# Substitutions in a minibinder against a Cohnella regulator

The target is a putative sensory transduction regulator from Cohnella, or possibly one domain of it.

Target sequence: MLDGGNARLKDQLGLLRQYFDEAGLEAHWVEPSQDIPIPVVLLPLMKDHRQRDRFLHFSFVPLDEEDLEAIDLLQIYTTVPVEWAEGTREQVEKLLPAINGSLAIGHFNVTGDEVTYRYVYSVPANRELQSTEALSVIRLFEMMLNMFAEAVDDVASGRSSYAQVMSDISG

Starting binder: RAAAVRALLAQLLSEADDEEDEEAAFIIAKSLHLMFHPGADDDGGDGGVSSAELRELFEEEKEIKRQ

Folding the sequences together gives this model.
Amino acid sequence: MLDGGNARLKDQLGLLRQYFDEAGLEAHWVEPSQDIPIPVVLLPLMKDHRQRDRFLHFSFVPLDEEDLEAIDLLQIYTTVPVEWAEGTREQVEKLLPAINGSLAIGHFNVTGDEVTYRYVYSVPANRELQSTEALSVIRLFEMMLNMFAEAVDDVASGRSSYAQVMSDISG
Amino acid sequence: RAAAVRALLAQLLSEADDEEDEEAAFIIAKSLHLMFHPGADDDGGDGGVSSAELRELFEEEKEIKRQ
Repeated sequence: MLDGGNARLKDQLGLLRQYFDEAGLEAHWVEPSQDIPIPVVLLPLMKDHRQRDRFLHFSFVPLDEEDLEAIDLLQIYTTVPVEWAEGTREQVEKLLPAINGSLAIGHFNVTGDEVTYRYVYSVPANRELQSTEALSVIRLFEMMLNMFAEAVDDVASGRSSYAQVMSDISG
Repeated sequence: RAAAVRALLAQLLSEADDEEDEEAAFIIAKSLHLMFHPGADDDGGDGGVSSAELRELFEEEKEIKRQ
């Protein structure tokens, strides 16, 4: 079996976990399963503005294309807890693209009733993932998440309107 | 599909010590499932289970654990 690429990606994800441990962050390893066929590292975040739990998910997305073998793709992903009021979905669907235009990295999306925030971080495949680089990208991801998560929840819950939030962001 | 999801839920629940840990296990399972099966809650999903079905399976696994 010539599947050294998967072993390398697992080793790189293990290195990321090690960096979290060295930084004093409590990371958890999730083994591959039939439902989730690749390893995932989880990092608990501080509770959000409504005291709800959040976790960052880290995984290397497998690439099958020979022309793309020079890069590895580290996916950083989280769900964004929201409380839905009746009739607010359309406003959230307008808000997320507007927020995404202000983000340094990643994008918010809504699928069904779930709001997500996701970034795919390209890393050269010919070198090890670097601690300072990775931790900086992750902190930026968390900063962007925390900057906008409450606004998304406010619009979803009907506490604020799209127009009110857009006035605040623009102002 | 359900059997694979139950196995994931059981794994995450085995590490839970109280109701707060159990709810965290559900949150983790749901976000992992959504990450790998985007659109499970939408029309034409990719063969994953919906969030409602995931909650049902989770409650069943919690009951099995408590027995």

All structures and changes in binding described here are computed, not measured.

## Variant 1

Does the binder hold the target more tightly with Leu8Met, Met35Phe and Asp42Ile?

Seemingly not; its predicted grip loosens greatly, and the starting design remains the current lead. The binder's Met35, in helix 2, packs against target Gln75 and Tyr77, while its loop residue Asp42 hydrogen-bonds to the backbone of target Gly112. Phenylalanine is more rigid than methionine, and isoleucine's side chain cannot make that bond. Either could matter, but the variant has no reliable placement to inspect.

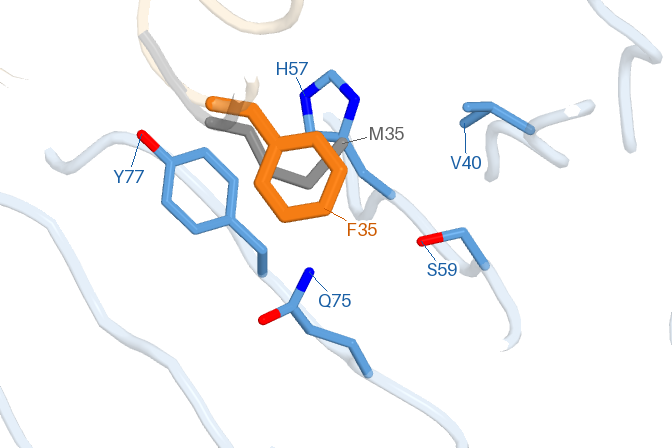
Met35Phe near target His57, Gln75 and Tyr77, with the old side chain in gray, the new in orange and target residues in blue. The close-ups each come from a single predicted structure, whose polar contacts are dashed; the text goes by what most predictions agree on, which may be fewer bonds.

## Variant 2

Does the binder bind better with Glu15Arg, Ile28Ala, Lys30Arg and Leu34Ile?

Yes, better by prediction, and all the substitutions pass into the current lead. In helix 1, Arg15 packs against target His28, where glutamate had no steady partner. In helix 2, Ala28 keeps target Phe55 but gives up target Leu42, which the binder's Leu32 now reaches. Arg30 preserves the salt bridge to target Glu114, and Ile34 packs against that same residue. The smaller alanine may let the helix settle differently, though its contribution is not isolated.

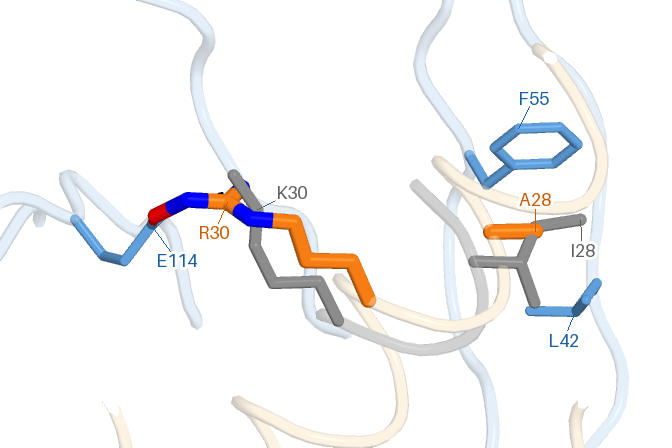
Ile28Ala and Lys30Arg with target Leu42, Phe55 and Glu114.

## Variant 3

What is the verdict on Met35Glu, Gly45Ser and Ser51Ala?

Beneficial, as modelled, and this variant becomes the current lead. Like methionine, the binder's Glu35 packs against target His57 and Tyr77, but its carboxylate also hydrogen-bonds to target His57 and Gln75. A polar tip on a flexible stem seems to suit these polar strand residues. Neither Ser45 in the binder's loop nor Ala51 in helix 3 has a steady target contact, although indirect effects remain possible.

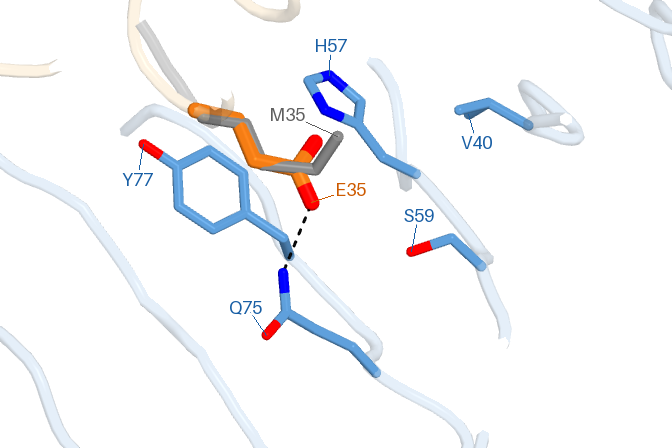
Met35Glu with target His57, Gln75 and Tyr77.

## Variant 4

Following Ala4His, Leu12His, Ile34Leu and Glu35Gln, how does the binder compare with the current lead?

It is predicted to bind far worse, so the lead stands. The binder's Gln35 keeps the hydrogen bond to target Gln75 but loses target His57 and Tyr77. Leu34 only grazes target Glu114, whereas isoleucine packs against both it and Thr79. In helix 1, His4 and His12 add hydrogen bonds to target Gln34 and His57, respectively. These apparently cannot make up for the looser fit of helix 2.

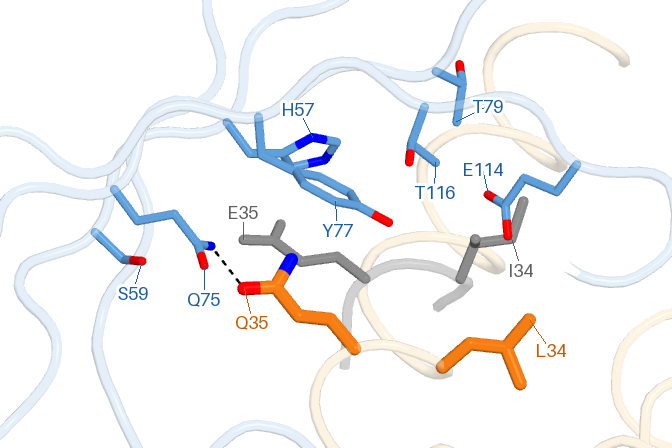
Glu35Gln and Ile34Leu near target His57, Gln75, Tyr77, Thr79 and Glu114.

## Variant 5

Do Val5Ala, Ser31Glu and Phe36Tyr build on the current lead, match it or undermine it?

They are predicted to undermine it severely and are discarded. No dependable complex emerges. In the lead, Val5 rests on target Asp35, Phe36 lies against target Ile36, Ile38 and Val40, and Ser31 hydrogen-bonds to target His57 beside Thr79. A long, charged glutamate may not fit where that small serine sits, but the other substitutions cloud the explanation.

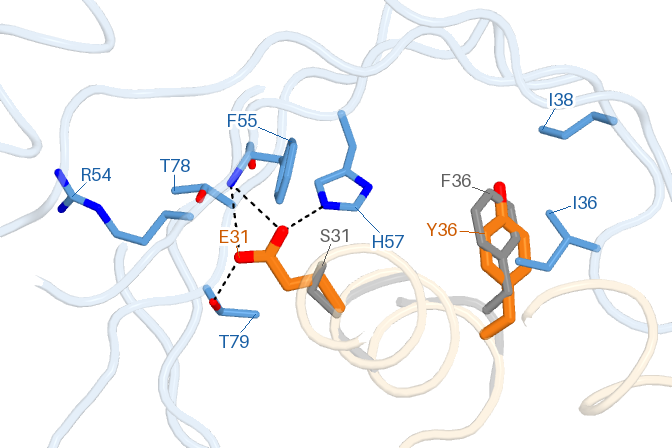
Phe36Tyr and Ser31Glu near target Ile36, Ile38, His57 and Thr79.

## Variant 6

How does binding shift, if at all, with Val5Ile, Gln11Pro, Arg15Tyr and Glu35Met?

It shifts sharply downward in the prediction, and the current lead stays. The binder's Gln11 packs against target Val30 and Glu31 and hydrogen-bonds to the latter's backbone. Proline forfeits that bond and may distort helix 1. Restoring Met35 removes glutamate's hydrogen bonds, but earlier designs dock with methionine, so that alone is unlikely to explain why this variant finds no clear position.

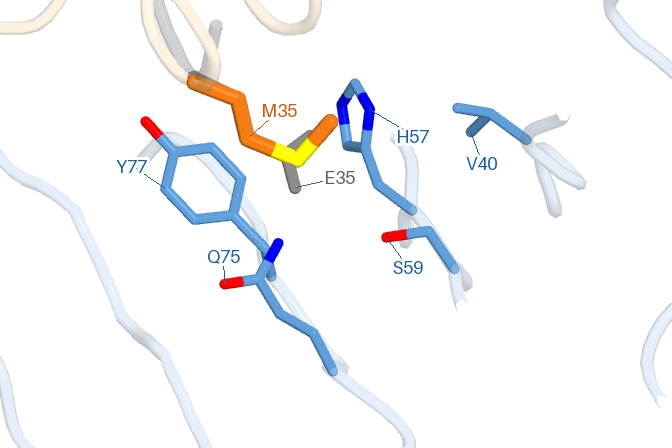
Glu35Met with target His57, Gln75 and Tyr77.

## Variant 7

Does the variant with Val5Ile, Ala28Arg, Glu35Asp and His37Asn hold the target more tightly?

Seemingly not; the computed grip is much looser, and nothing is kept. With the docking uncertain, only the lead offers clues. Arginine puts a charge where Ala28 meets the ring of target Phe55. Aspartate retains Glu35's charge but may fall short of target His57 and Gln75. Asparagine may not reproduce the hydrogen bonds from the binder's loop residue His37 to target Asp35.

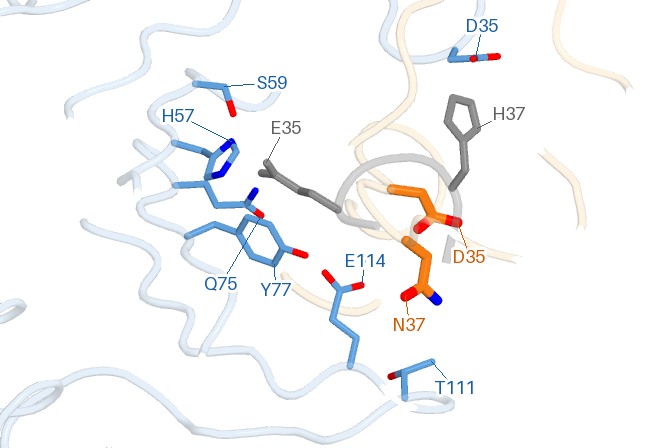
Glu35Asp and His37Asn with target Asp35, His57, Gln75 and Tyr77.

## Variant 8

Does the binder bind better with Ala4Arg, Leu12Ala, Ala24Ile and Glu35Lys?

No, the prediction is far worse, and the current lead is unchanged. Lysine reverses the charge at binder position 35 and cannot accept hydrogen bonds as glutamate does. Arginine also adds bulk where Ala4 meets target Gln34 and Asp35, while the lead's Leu12 and Ala24 only brush the target. Lacking a trustworthy complex, these effects cannot be separated.

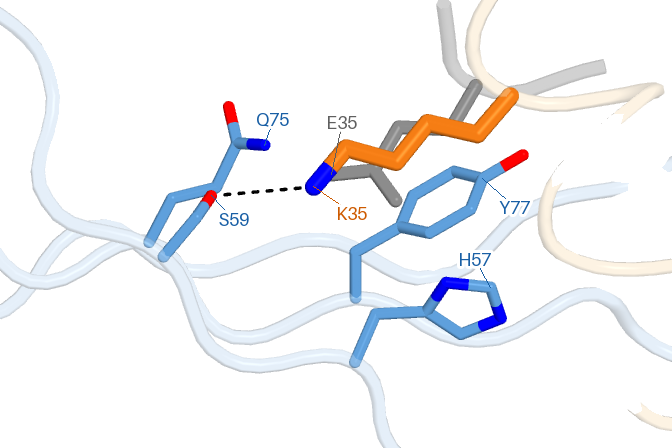
Glu35Lys near target His57, Gln75 and Tyr77.

## Variant 9

What is the verdict on Arg15Tyr, Ile34Tyr and Phe36Tyr?

Neutral, by prediction, so the current lead is retained. The binder's Tyr15 keeps the packing against target His28 and hydrogen-bonds to the backbone of target Trp29. Tyr34 loses target Thr79 and only skims Tyr77 and Glu114. Tyr36 holds target Ile36 and Ile38 but releases Val40. Gains and losses may cancel. Tyrosine's tolerance at binder positions 36 and 15 suggests that other substitutions drive the declines in variants 5 and 6.

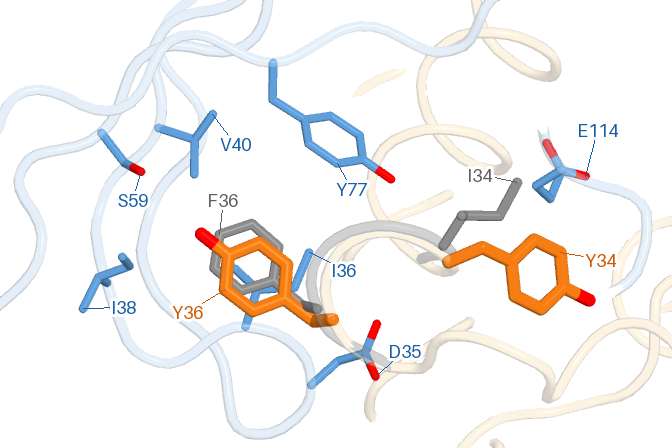
Phe36Tyr and Ile34Tyr with target Ile36, Ile38, Val40, Tyr77 and Glu114.

## Variant 10

Following Ala2Arg, Gly39His and Leu54Phe, how does the binder compare with the current lead?

It is predicted to bind better and takes over as the lead. His39 gives the binder's loop a side chain that packs against target Thr111, where glycine offers none. Arg2 in helix 1 and Phe54 in helix 3 make no steady target contact. Elsewhere, the binder's His33 regains a hydrogen bond to target Asp35, while Arg30 loses its salt bridge to target Glu114. The new loop contact is a plausible contributor, but is not tested alone.

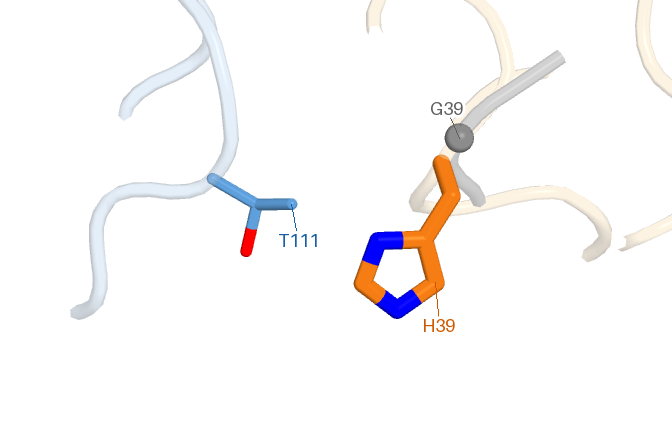
Gly39His beside target Thr111.

## Variant 11

Do Gln11Arg, Ala24Tyr, Ser31Gln and Leu32Tyr build on the current lead, match it or undermine it?

They undermine it badly, according to the prediction, and are dropped. Every substitution enlarges a side chain, and no convincing arrangement results. The lead's Leu32 nestles among target Val30, Val40, Leu42 and His57, a largely nonpolar patch that may lack room for tyrosine. Next door, glutamine could crowd the spot where Ser31 bonds to target His57, echoing variant 5.

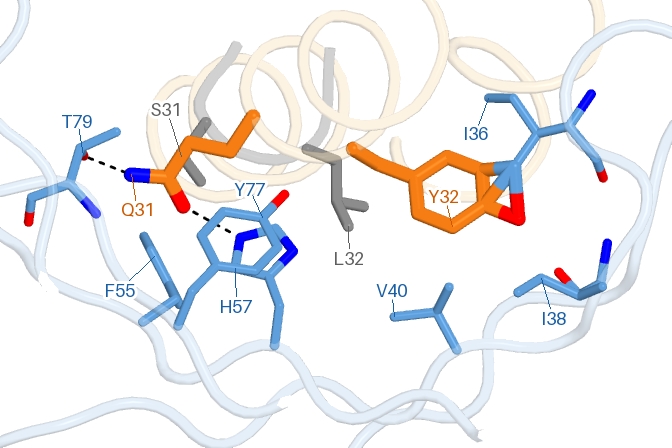
Leu32Tyr and Ser31Gln near target Val40, His57 and Thr79.

## Variant 12

Which way, if any, does binding move with Gln11Lys, Ala28Leu, Ile34Trp and His37Pro?

It is expected to fall steeply, so the current lead remains. The binder's placement is unresolved. Proline cannot replace His37's hydrogen bonds to the side chain and backbone of target Asp35, and lysine may lose Gln11's bond to target Glu31. Size alone is a weak explanation for Leu28 or Trp34, since earlier designs accommodate isoleucine and tyrosine at those respective binder positions.

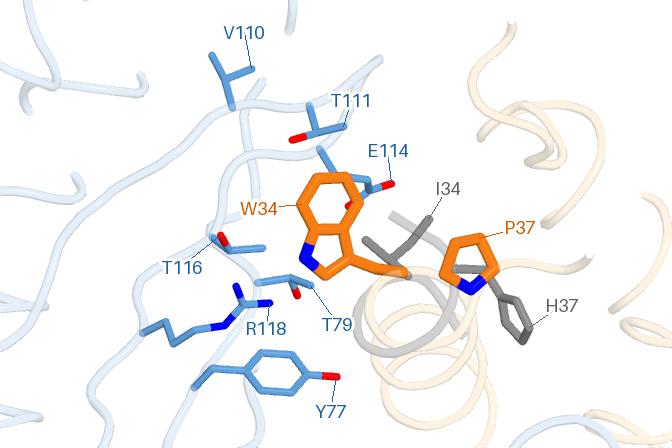
Ile34Trp and His37Pro near target Tyr77, Thr79, Thr111 and Glu114.

## Variant 13

Does the binder hold the target more tightly with Ala4Leu, Leu8Tyr and Arg30Lys?

Seemingly not; the modelled grip weakens greatly, and the current lead stays. Yet the binder's Leu4 keeps alanine's contacts with target Gln34 and Asp35. Tyr8 retains target Ile36 and adds a hydrogen bond to Asp35, and Lys30 restores the salt bridge to target Glu114. The binder's His39 does leave target Thr111, but the contacts do not account for so large a decline.

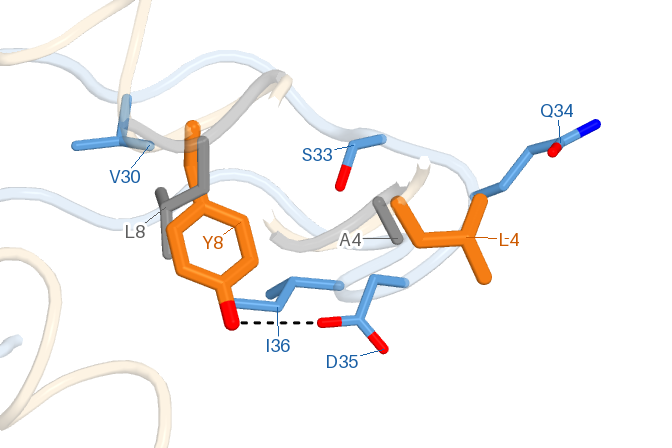
Leu8Tyr and Ala4Leu with target Gln34, Asp35 and Ile36.

## Variant 14

Does the binder bind better with Ala4Gly, Arg30Gln, Ile34Phe and Asp42Glu?

No, about the same as computed, and the substitutions are not adopted. The binder's Phe34 gives up target Thr79 and spreads across Thr111, Glu114 and Thr116, while His39 loses target Thr111. Gly4 packs less than alanine. Gln30 and Glu42 have no steady contact, but their predecessors barely reach the target in the current lead, so little is probably lost.

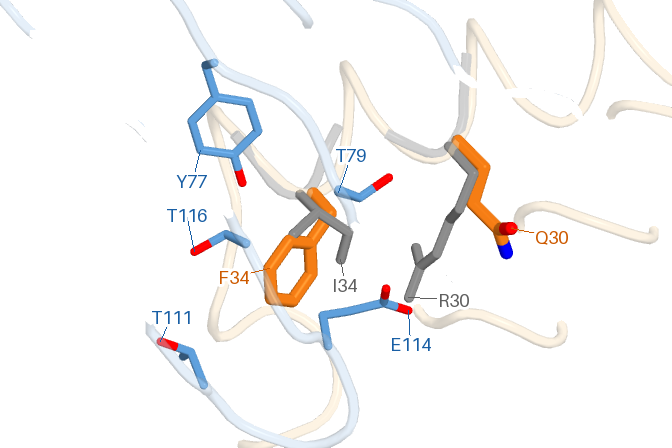
Ile34Phe and Arg30Gln near target Thr79, Thr111, Glu114 and Thr116.

## Variant 15

What is the verdict on Ala4Leu, Leu12Tyr, Leu32Met and Glu35Arg?

Strongly detrimental in the prediction, leaving the current lead in place. No well-defined complex forms. Arginine, like lysine before it, puts a positive hydrogen-bond donor where the binder's Glu35 pairs with target His57 and Gln75. Methionine keeps binder position 32 nonpolar but changes its shape, and both helix 1 substitutions add bulk. Any of these may contribute.

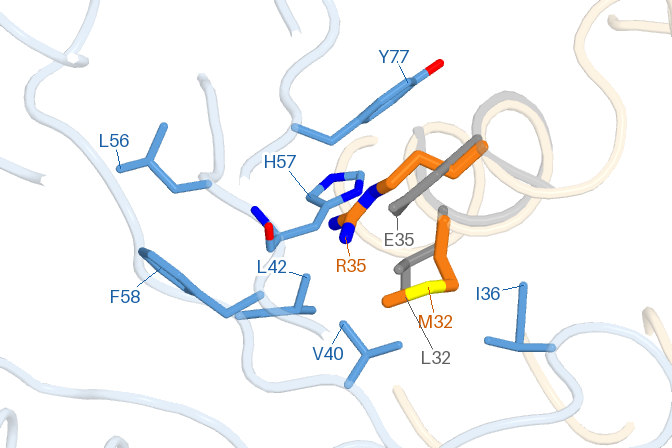
Glu35Arg and Leu32Met near target Val40, Leu42, His57 and Tyr77, with the variant laid onto the earlier design's pose.

## Variant 16

Following Val5Ile, Ile27Asn, Leu32Trp and His37Lys, how does the binder compare with the current lead?

It is predicted to bind far worse and is set aside, with no credible docking. Asparagine removes the nonpolar surface that the binder's Ile27 lays against target Asp53 and Phe55. Tryptophan may overfill Leu32's site. Lysine could complement the charge of target Asp35, yet may miss the geometry of His37's hydrogen bonds.

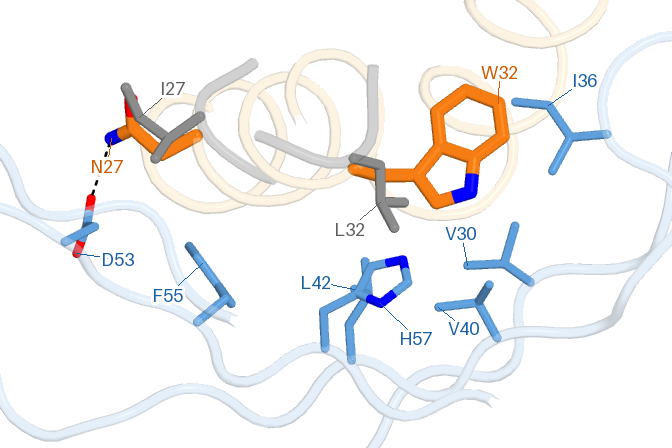
Leu32Trp and Ile27Asn with target Val30, Val40, Leu42, Asp53 and Phe55.

## What the target wants

The best design is variant 10, which also carries the substitutions of variants 2 and 3. It is predicted to bind far better than the start, with a confidently modelled interface.

Final binder: RRAAVRALLAQLLSRADDEEDEEAAFIAARSLHIEFHPHADDDGSDGGVSAAEFRELFEEEKEIKRQ

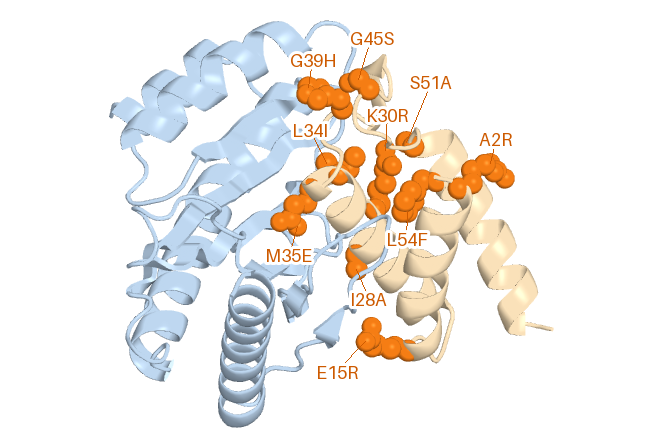
The final complex, with the target in pale blue, the binder in pale orange and side chains that differ from the start as orange spheres.

Because substitutions come in groups, preferences at single positions are inferences. The predictions favor a binder whose helix 2 lays nonpolar side chains on the target's strands and neighboring loop: Ile27 and Ala28 on target Phe55, Leu32 among target Val30, Val40, Leu42 and His57, and an aromatic residue at 36 against target Ile36 and Ile38. Binder position 34 is more permissive, with isoleucine in the best design and phenylalanine or tyrosine tolerated.

Around this packing, the predictions favor well-placed polar groups: a small Ser31 for target His57, Glu35 for target His57 and Gln75, and His33 and His37 for target Asp35. The binder's Gln11 and Arg15 bond to the backbone at target Glu31 and Trp29, and its His39 rests on target Thr111. A salt bridge from binder position 30 appears dispensable.

The predictions disfavor enlarging the binder's Ala4, Ser31 or Leu32 and replacing its Gln11, Glu35 or His37, since every variant doing so fares far worse. Extra hydrogen bonds alone are no sign of better predicted binding.